Scientist: How does a nanobody grip a surface where greasy and aromatic side chains lie among charged and polar ones? That is the problem posed by this site on the ribosomal silencing factor RsfS from Tissierellia.

The target sequence is: MANLQEQIQAITQACQDKKASDIDVLPVGKMTSLTEYFVLASGNSTAQVDAIADAVIEKMEDLGIEPSHRQGQREARWIVLDFGDVIVHIFHREERDYYGLERLWKKDREEDHEED

The starting nanobody is: QVQLVESGGGLVQPGGSLRLSCVDSRSLSRYNPYNWYRQAPGKERELVAALIVFDIPKYADSVKGRFTISRDNAKNTVYLQMRDLKPEDTAVYYCNLRRPGSRAESPWGQGTQVTVSS

Modelled complex:
Amino acid sequence: MANLQEQIQAITQACQDKKASDIDVLPVGKMTSLTEYFVLASGNSTAQVDAIADAVIEKMEDLGIEPSHRQGQREARWIVLDFGDVIVHIFHREERDYYGLERLWKKDREEDHEED
Amino acid sequence: QVQLVESGGGLVQPGGSLRLSCVDSRSLSRYNPYNWYRQAPGKERELVAALIVFDIPKYADSVKGRFTISRDNAKNTVYLQMRDLKPEDTAVYYCNLRRPGSRAESPWGQGTQVTVSS
Repeated sequence: MANLQEQIQAITQACQDKKASDIDVLPVGKMTSLTEYFVLASGNSTAQVDAIADAVIEKMEDLGIEPSHRQGQREARWIVLDFGDVIVHIFHREERDYYGLERLWKKDREEDHEED
Repeated sequence: QVQLVESGGGLVQPGGSLRLSCVDSRSLSRYNPYNWYRQAPGKERELVAALIVFDIPKYADSVKGRFTISRDNAKNTVYLQMRDLKPEDTAVYYCNLRRPGSRAESPWGQGTQVTVSS
């Protein structure tokens, strides 16, 4: 089975191939025991969001890995693909900030890591 | 249509503790954010705590360090453990959820009243 670095590289490459924007890899293992990374990506339309999700699934299938859960692809506003240690979140850009995922991570950095 | 039911509120002295419950008649999902809000008289409803996806907790600054959000999948329940309660925590507390792929949040329930007074 492909290691975690290979999985993240395949996912981010699939996102790049479909011209996703705002691709972020977030190490969330300190925030939860349920997974290690989120990969976030955005599309400008529901069609692009759907295509990004399909590309991620296909790329991971080439590594012999199927998602254990996938949700939201019909609406293509926020799609979740669960690959175990990596969870992929694909947003329509209008939804990207609603849940504050990167803002939560950025806030922790500002308080714990970077000083002004 | 969504069946989230809040309970566990009550009258408590300053410094006291309460644990609120939010029961989902369906099963809980790690893929759904679960939120606790509160609304004090004359104020707008405000987010207090959330389990963002995969049990990542988020807290309003006013409650950080005093409140803890958690869940118990076997009981289909999200908890808000409140400690060191203050008069300004007095409010009706509500829970809701939102699923990936849906813009709509669950309908607001009746909430549960928390009153902190001597």

Colleague: It has to cover the nonpolar patches without stranding polar groups away from water. The structures and outcomes here are computed, so experiments could tell a different story. Numbering runs sequentially along each chain, with no antibody scheme.

Scientist: Take the swap Y31E in the binder's CDR1. The tyrosine rests against the target's H69, V80 and D82, and hydrogen-bonds to D82.

Colleague: Predicted binding is weaker, and no reliable pose emerges. Glutamate probably suffers from giving up the ring and bringing negative charge beside an aspartate. The starting design remains the parent sequence, the best so far, on which each variant is built.

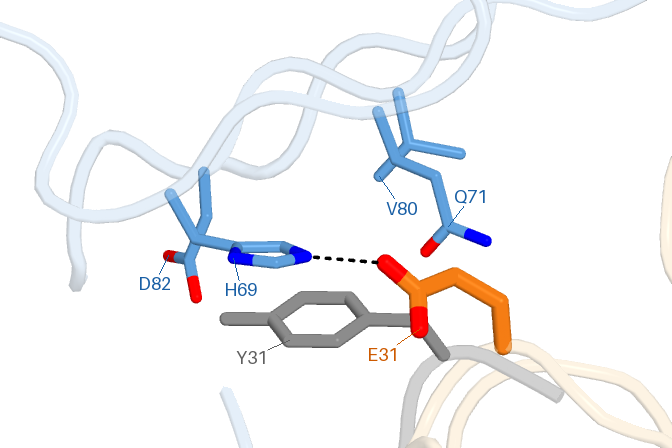
Y31E, old side chain gray and new orange, with the target's H69, Q71, V80 and D82 in blue. Here and below, any dashes link polar atoms that lie close in one sampled model; the discussion ignores those that don't recur across predictions.

Scientist: What about P100T+R103E in CDR3? The proline lies against the target's Q71, W78 and V80, while the arginine grazes its E95.

Colleague: Predicted binding is essentially unchanged, so neither is kept. Threonine retains only W78, and glutamate finds no lasting partner. The binder also loses its R98 salt bridge to target E95 and its E105 hydrogen bond to target Y98, which suggests those links are dispensable.

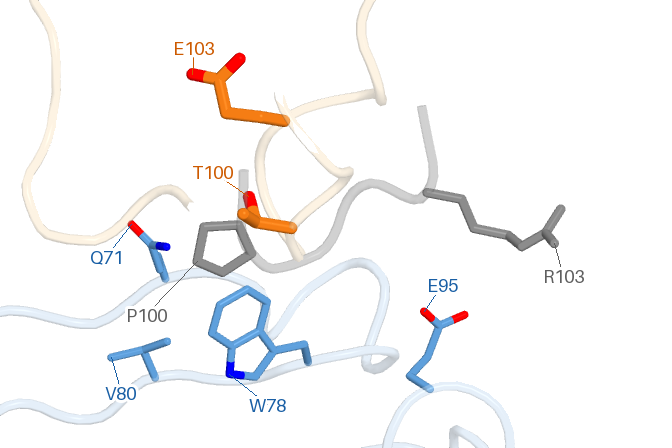
P100T+R103E with the target's Q71, W78, V80 and E95.

Scientist: And P33R? That CDR1 proline sits against the target's W78 and Y99.

Colleague: It weakens predicted binding and leaves the placement uncertain. A long, charged side chain may fit poorly against this aromatic pair.

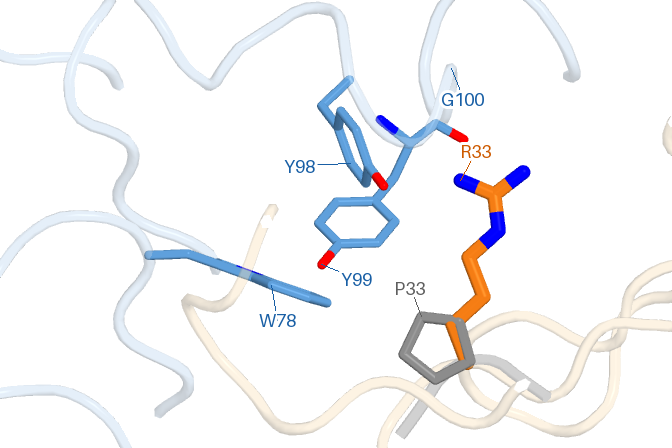
P33R, overlaid on the earlier pose, with the target's W78, Y98, Y99 and G100.

Scientist: Consider Y31G+I56N. Besides the tyrosine at target D82, this changes a CDR2 isoleucine nestled among the target's V28, M31, T32 and F38.

Colleague: Binding is predicted to be weaker, with no dependable pose. Glycine removes the ring, and asparagine puts an amide in a mostly greasy patch. Either could be responsible.

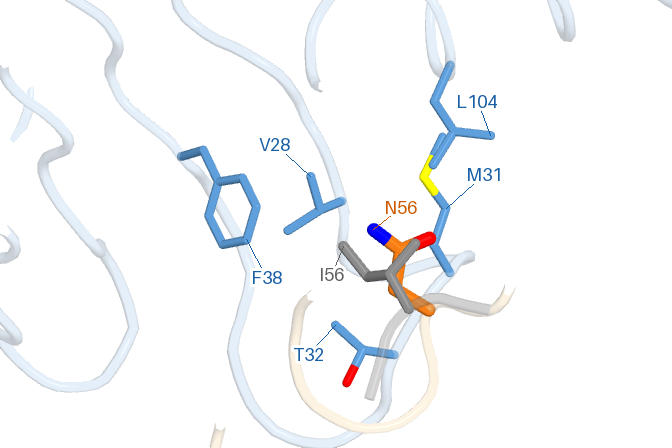
I56N, overlaid on the earlier pose, with the target's V28, M31, T32, F38 and L104.

Scientist: Does Y31S work? It still offers a hydroxyl where tyrosine meets the target's H69, V80 and D82.

Colleague: Predicted binding comes out weaker, and the complex has no settled arrangement. Serine is probably too short to reach D82 or cover its neighbours.

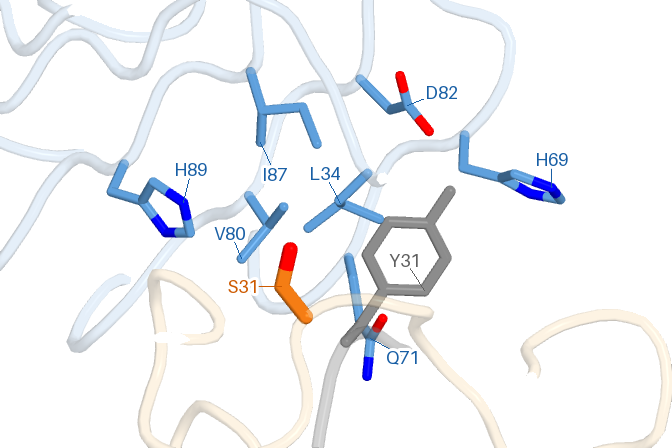
Y31S with the target's L34, H69, Q71, V80, D82, I87 and H89.

Scientist: How about F54M in CDR2? The phenylalanine contacts the target's L34, T35, F38 and I87, and makes a backbone hydrogen bond with its T32.

Colleague: Here predicted binding is stronger, and the variant becomes the parent sequence. Methionine keeps all of that except F38, while the binder's N32 and the backbone of its P100 gain hydrogen bonds to target Q71. A flexible nonpolar chain may let the neighbouring loops settle better than a rigid ring does.

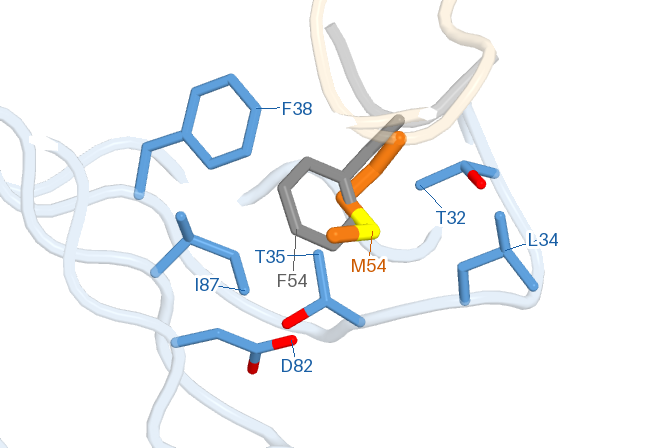
F54M with the target's T32, L34, T35, F38, D82 and I87.

Scientist: What does S102W do? This CDR3 serine has no consistent contact with the target.

Colleague: Predicted binding stays about level, and the swap is not retained. Tryptophan finds no stable partner either, although binder Y31 regains a contact with target V80. Extra bulk seems to offer little where it does not engage the target.

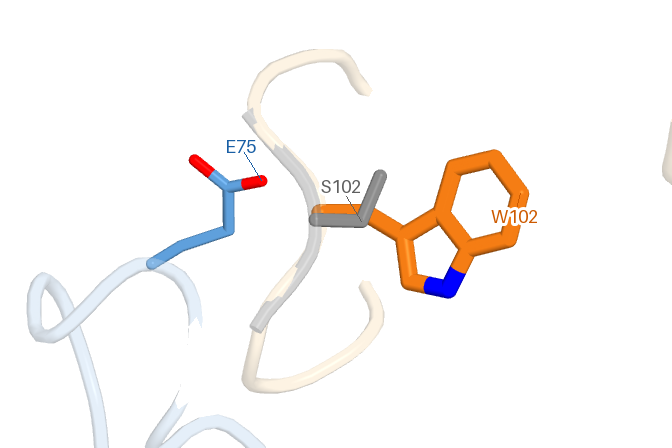
S102W with the target's E75.

Scientist: And N32W, at the CDR1 asparagine that now hydrogen-bonds to target Q71?

Colleague: Much weaker binding is predicted, without a trustworthy pose. The large indole may crowd this spot or disturb the loop's shape.

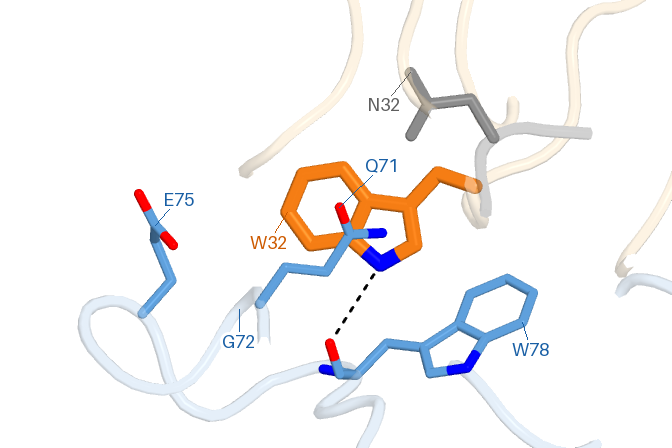
N32W with the target's Q71, G72, E75 and W78.

Scientist: Take R30M+I52L. The CDR1 arginine leans on target L34, and the CDR2 isoleucine only skims the target's L101 and L104.

Colleague: The pair gives stronger predicted binding, and both swaps enter the parent sequence. Leucine settles against the target's Y99 and L104, the new methionine merely brushes L34 and D82, and binder M54 picks up target F38. Leucine's different branching plausibly improves the fit, but the credit cannot be divided.

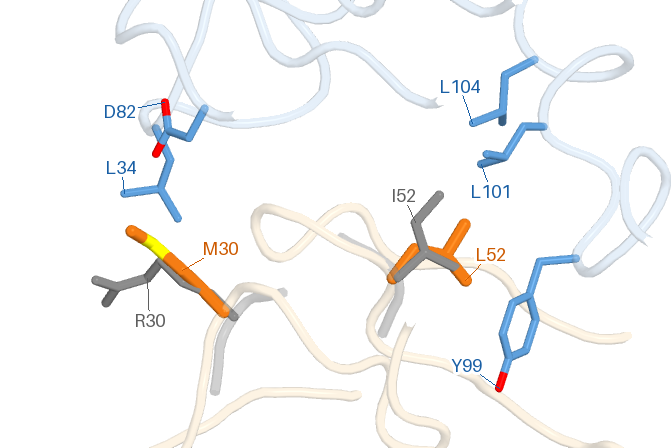
R30M+I52L with the target's L34, D82, Y99, L101 and L104.

Scientist: What about N32S, putting a smaller polar residue in place of the asparagine bonded to target Q71?

Colleague: Predicted binding is far weaker. Serine hardly reaches Q71, and the hydrogen bond is gone. Since both a larger and a smaller residue fare badly, asparagine's particular shape may matter, perhaps to the loop itself.

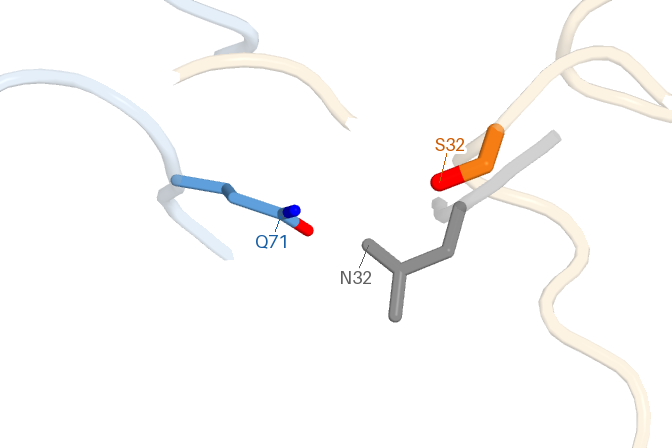
N32S with the target's Q71.

Scientist: Consider P100V+E105L in CDR3. Proline contacts the target's Q71, W78 and V80, with a backbone hydrogen bond to Q71, and glutamate hydrogen-bonds to its Y98.

Colleague: This variant is weaker in predicted binding. Valine preserves the proline's contacts, whereas leucine only grazes Y98. The cost could lie in the lost hydrogen bond or a looser loop, though the earlier threonine variant gave up that bond and the proline without evident harm.

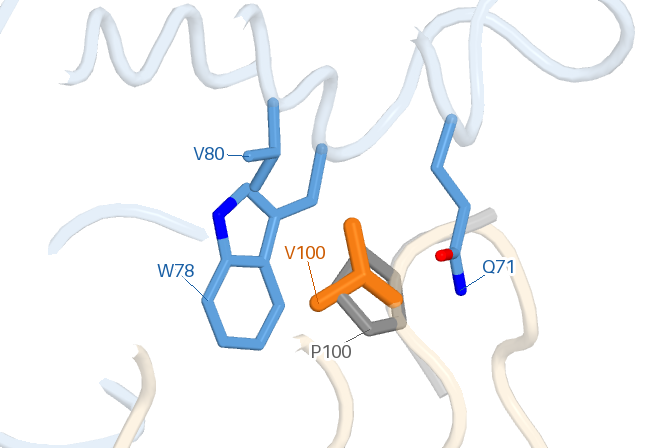
P100V with the target's Q71, W78 and V80.

Scientist: And Y31S+R98K? The tyrosine contacts the target's H69 and hydrogen-bonds to its D82. The CDR3 arginine forms a salt bridge with target E95 and lies along Y98 and Y99.

Colleague: Predicted binding becomes much weaker, and no convincing pose is found. Y31S was already harmful alone. Lysine keeps the charge but lacks arginine's flat tip for lying against aromatic rings, which may add to the loss, though that swap is not isolated.

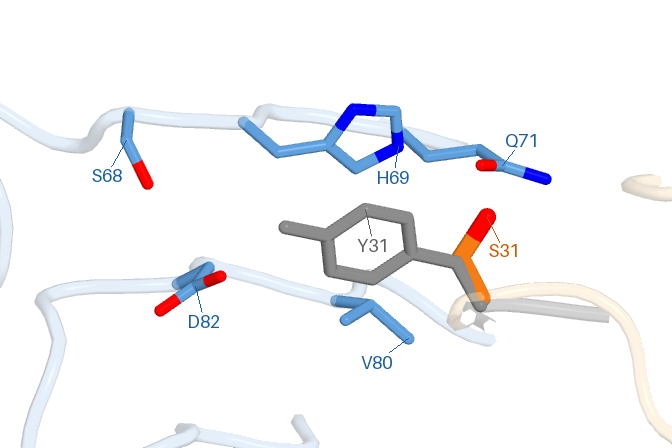
Y31S, overlaid on the earlier pose, with the target's S68, H69, Q71, V80 and D82.

Scientist: How does I56F fare in the patch where isoleucine meets the target's V28, M31, T32 and F38?

Colleague: It is predicted to bind far more weakly, with its position unresolved. Being nonpolar is apparently not enough, as the ring is probably too large or the wrong shape for this space.

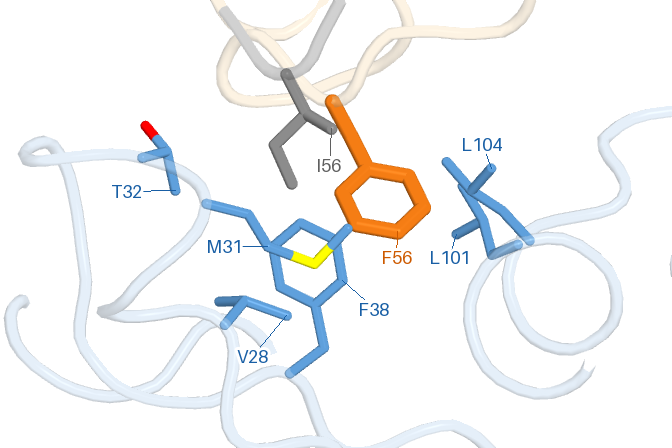
I56F with the target's V28, M31, T32, F38, L101 and L104.

Scientist: What about P33I, at the proline against the target's W78 and Y99?

Colleague: Stronger binding is predicted, so this swap joins the parent sequence. Isoleucine keeps both aromatic partners, binder Y31 gains target V80, and binder L52 gains target L101. A branched hydrocarbon likely suits these rings better than arginine did. Binder N32 loses its hydrogen bond to target Q71, so that bond alone may not explain why asparagine is favored.

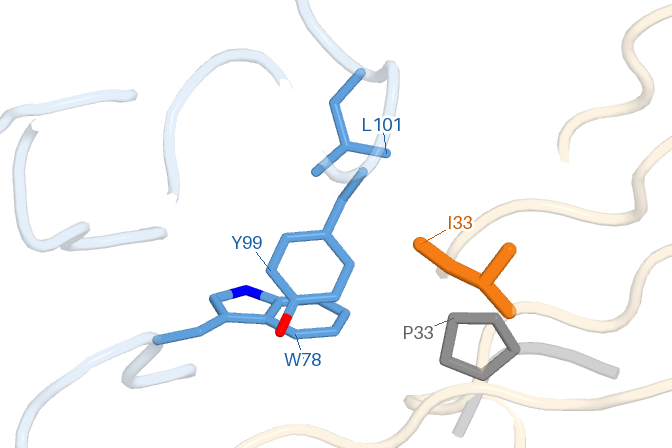
P33I with the target's W78, Y99 and L101.

Scientist: And G101V? This CDR3 glycine lightly touches the target's G72, E75 and W78.

Colleague: That makes predicted binding much weaker. Valine only skims the target's Q71, G72 and E75, while binder P100 loses its backbone hydrogen bond to Q71 and binder Y31 loses target V80. The loop may need glycine's small size or backbone freedom to lie close.

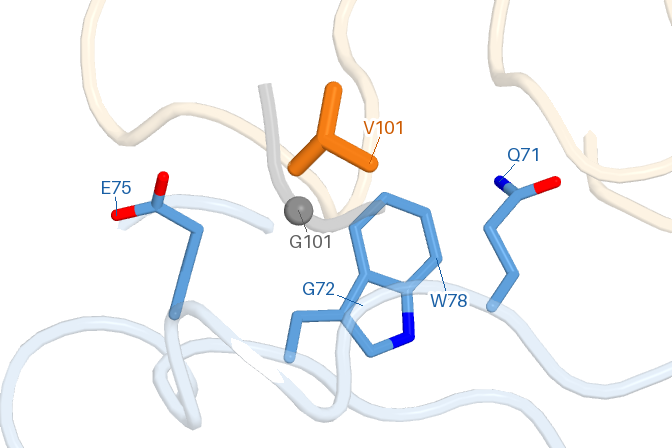
G101V with the target's Q71, G72, E75 and W78.

Scientist: Take P100K, where proline rests on the target's Q71, W78 and V80 and bonds to Q71 through its backbone.

Colleague: Far weaker predicted binding follows, and the pose cannot be pinned down. Threonine and valine both allowed a pose, so lysine's length and charge are the likely trouble.

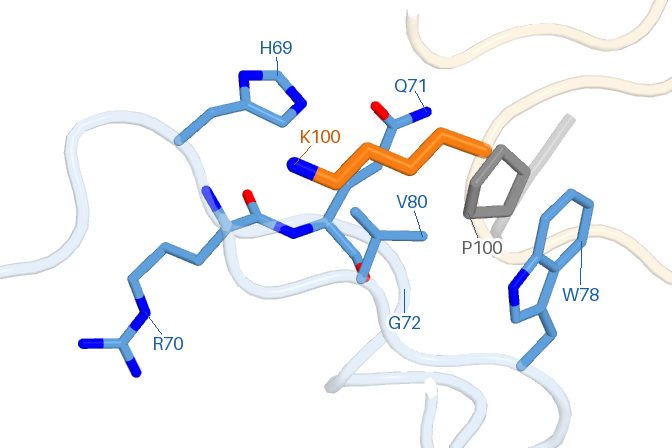
P100K, overlaid on the earlier pose, with the target's H69, R70, Q71, G72, W78 and V80.

Scientist: What about M54F+P100V? Methionine contacts the target's L34, T35, F38 and I87, with a backbone bond to T32, and proline still sits on Q71, W78 and V80.

Colleague: Predicted binding is weaker. Both replacements keep those contacts, phenylalanine adds target D82, and binder M30 gains target L34. However, binder L52 loses target L101 and binder V53 loses target H89. This agrees with the earlier preference for methionine, although valine may share the blame.

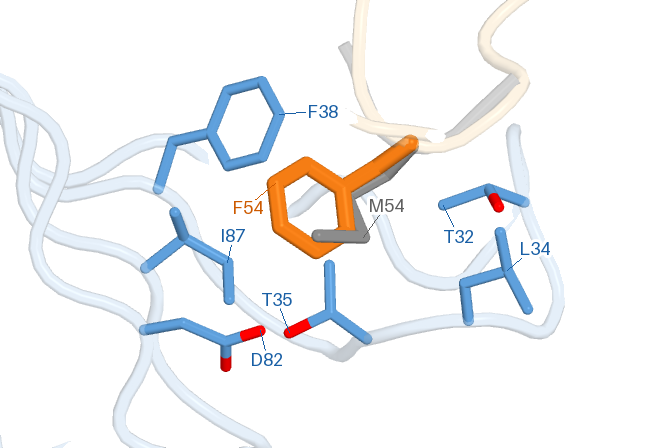
M54F with the target's T32, L34, T35, F38, D82 and I87.

Scientist: Which design comes out best overall?

Colleague: The one carrying R30M+P33I+I52L+F54M. Its predicted binding is far stronger than the starting nanobody's, with moderate confidence in the modelled interface.

Its sequence is: QVQLVESGGGLVQPGGSLRLSCVDSRSLSMYNIYNWYRQAPGKERELVAALLVMDIPKYADSVKGRFTISRDNAKNTVYLQMRDLKPEDTAVYYCNLRRPGSRAESPWGQGTQVTVSS

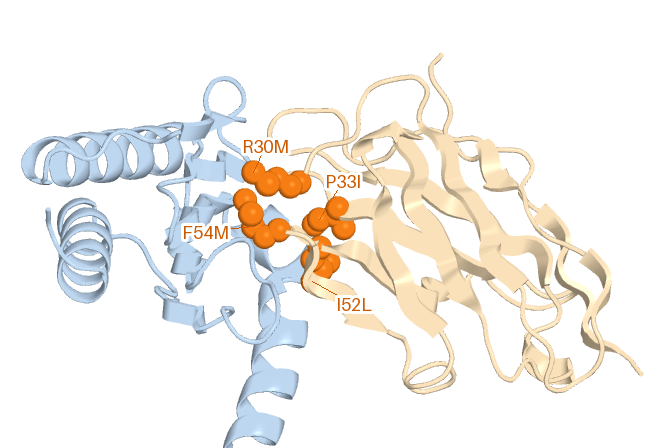
The final complex, target pale blue and binder pale orange, with side chains that differ from the start as orange spheres.

Scientist: So what does this target want from a binder?

Colleague: The predictions favor well-fitted nonpolar side chains in CDR2: flexible M54 against the target's L34, T35, F38 and I87, and branched I56 against its V28, M31, T32 and F38. Between the patches, binder V53 meets target F38, W78 and H89, and binder L52 covers target L101 and L104.

In CDR1, they favor isoleucine at 33 against the target's W78 and Y99, asparagine at 32, and tyrosine at 31 to cover the target's H69 and V80 while bonding to D82. In CDR3, they favor a compact residue such as proline at 100, followed by glycine. Binder R98 lies along the target's Y98 and Y99, and framework D61 forms a salt bridge with target K107, though neither is varied alone.

The predictions argue against long, charged side chains at binder positions 33 and 100, aromatic bulk at 32 and 56, serine at 32, small or acidic residues at 31, and valine at 101. On this surface, matching size and shape appears to count for more than simply adding nonpolar area.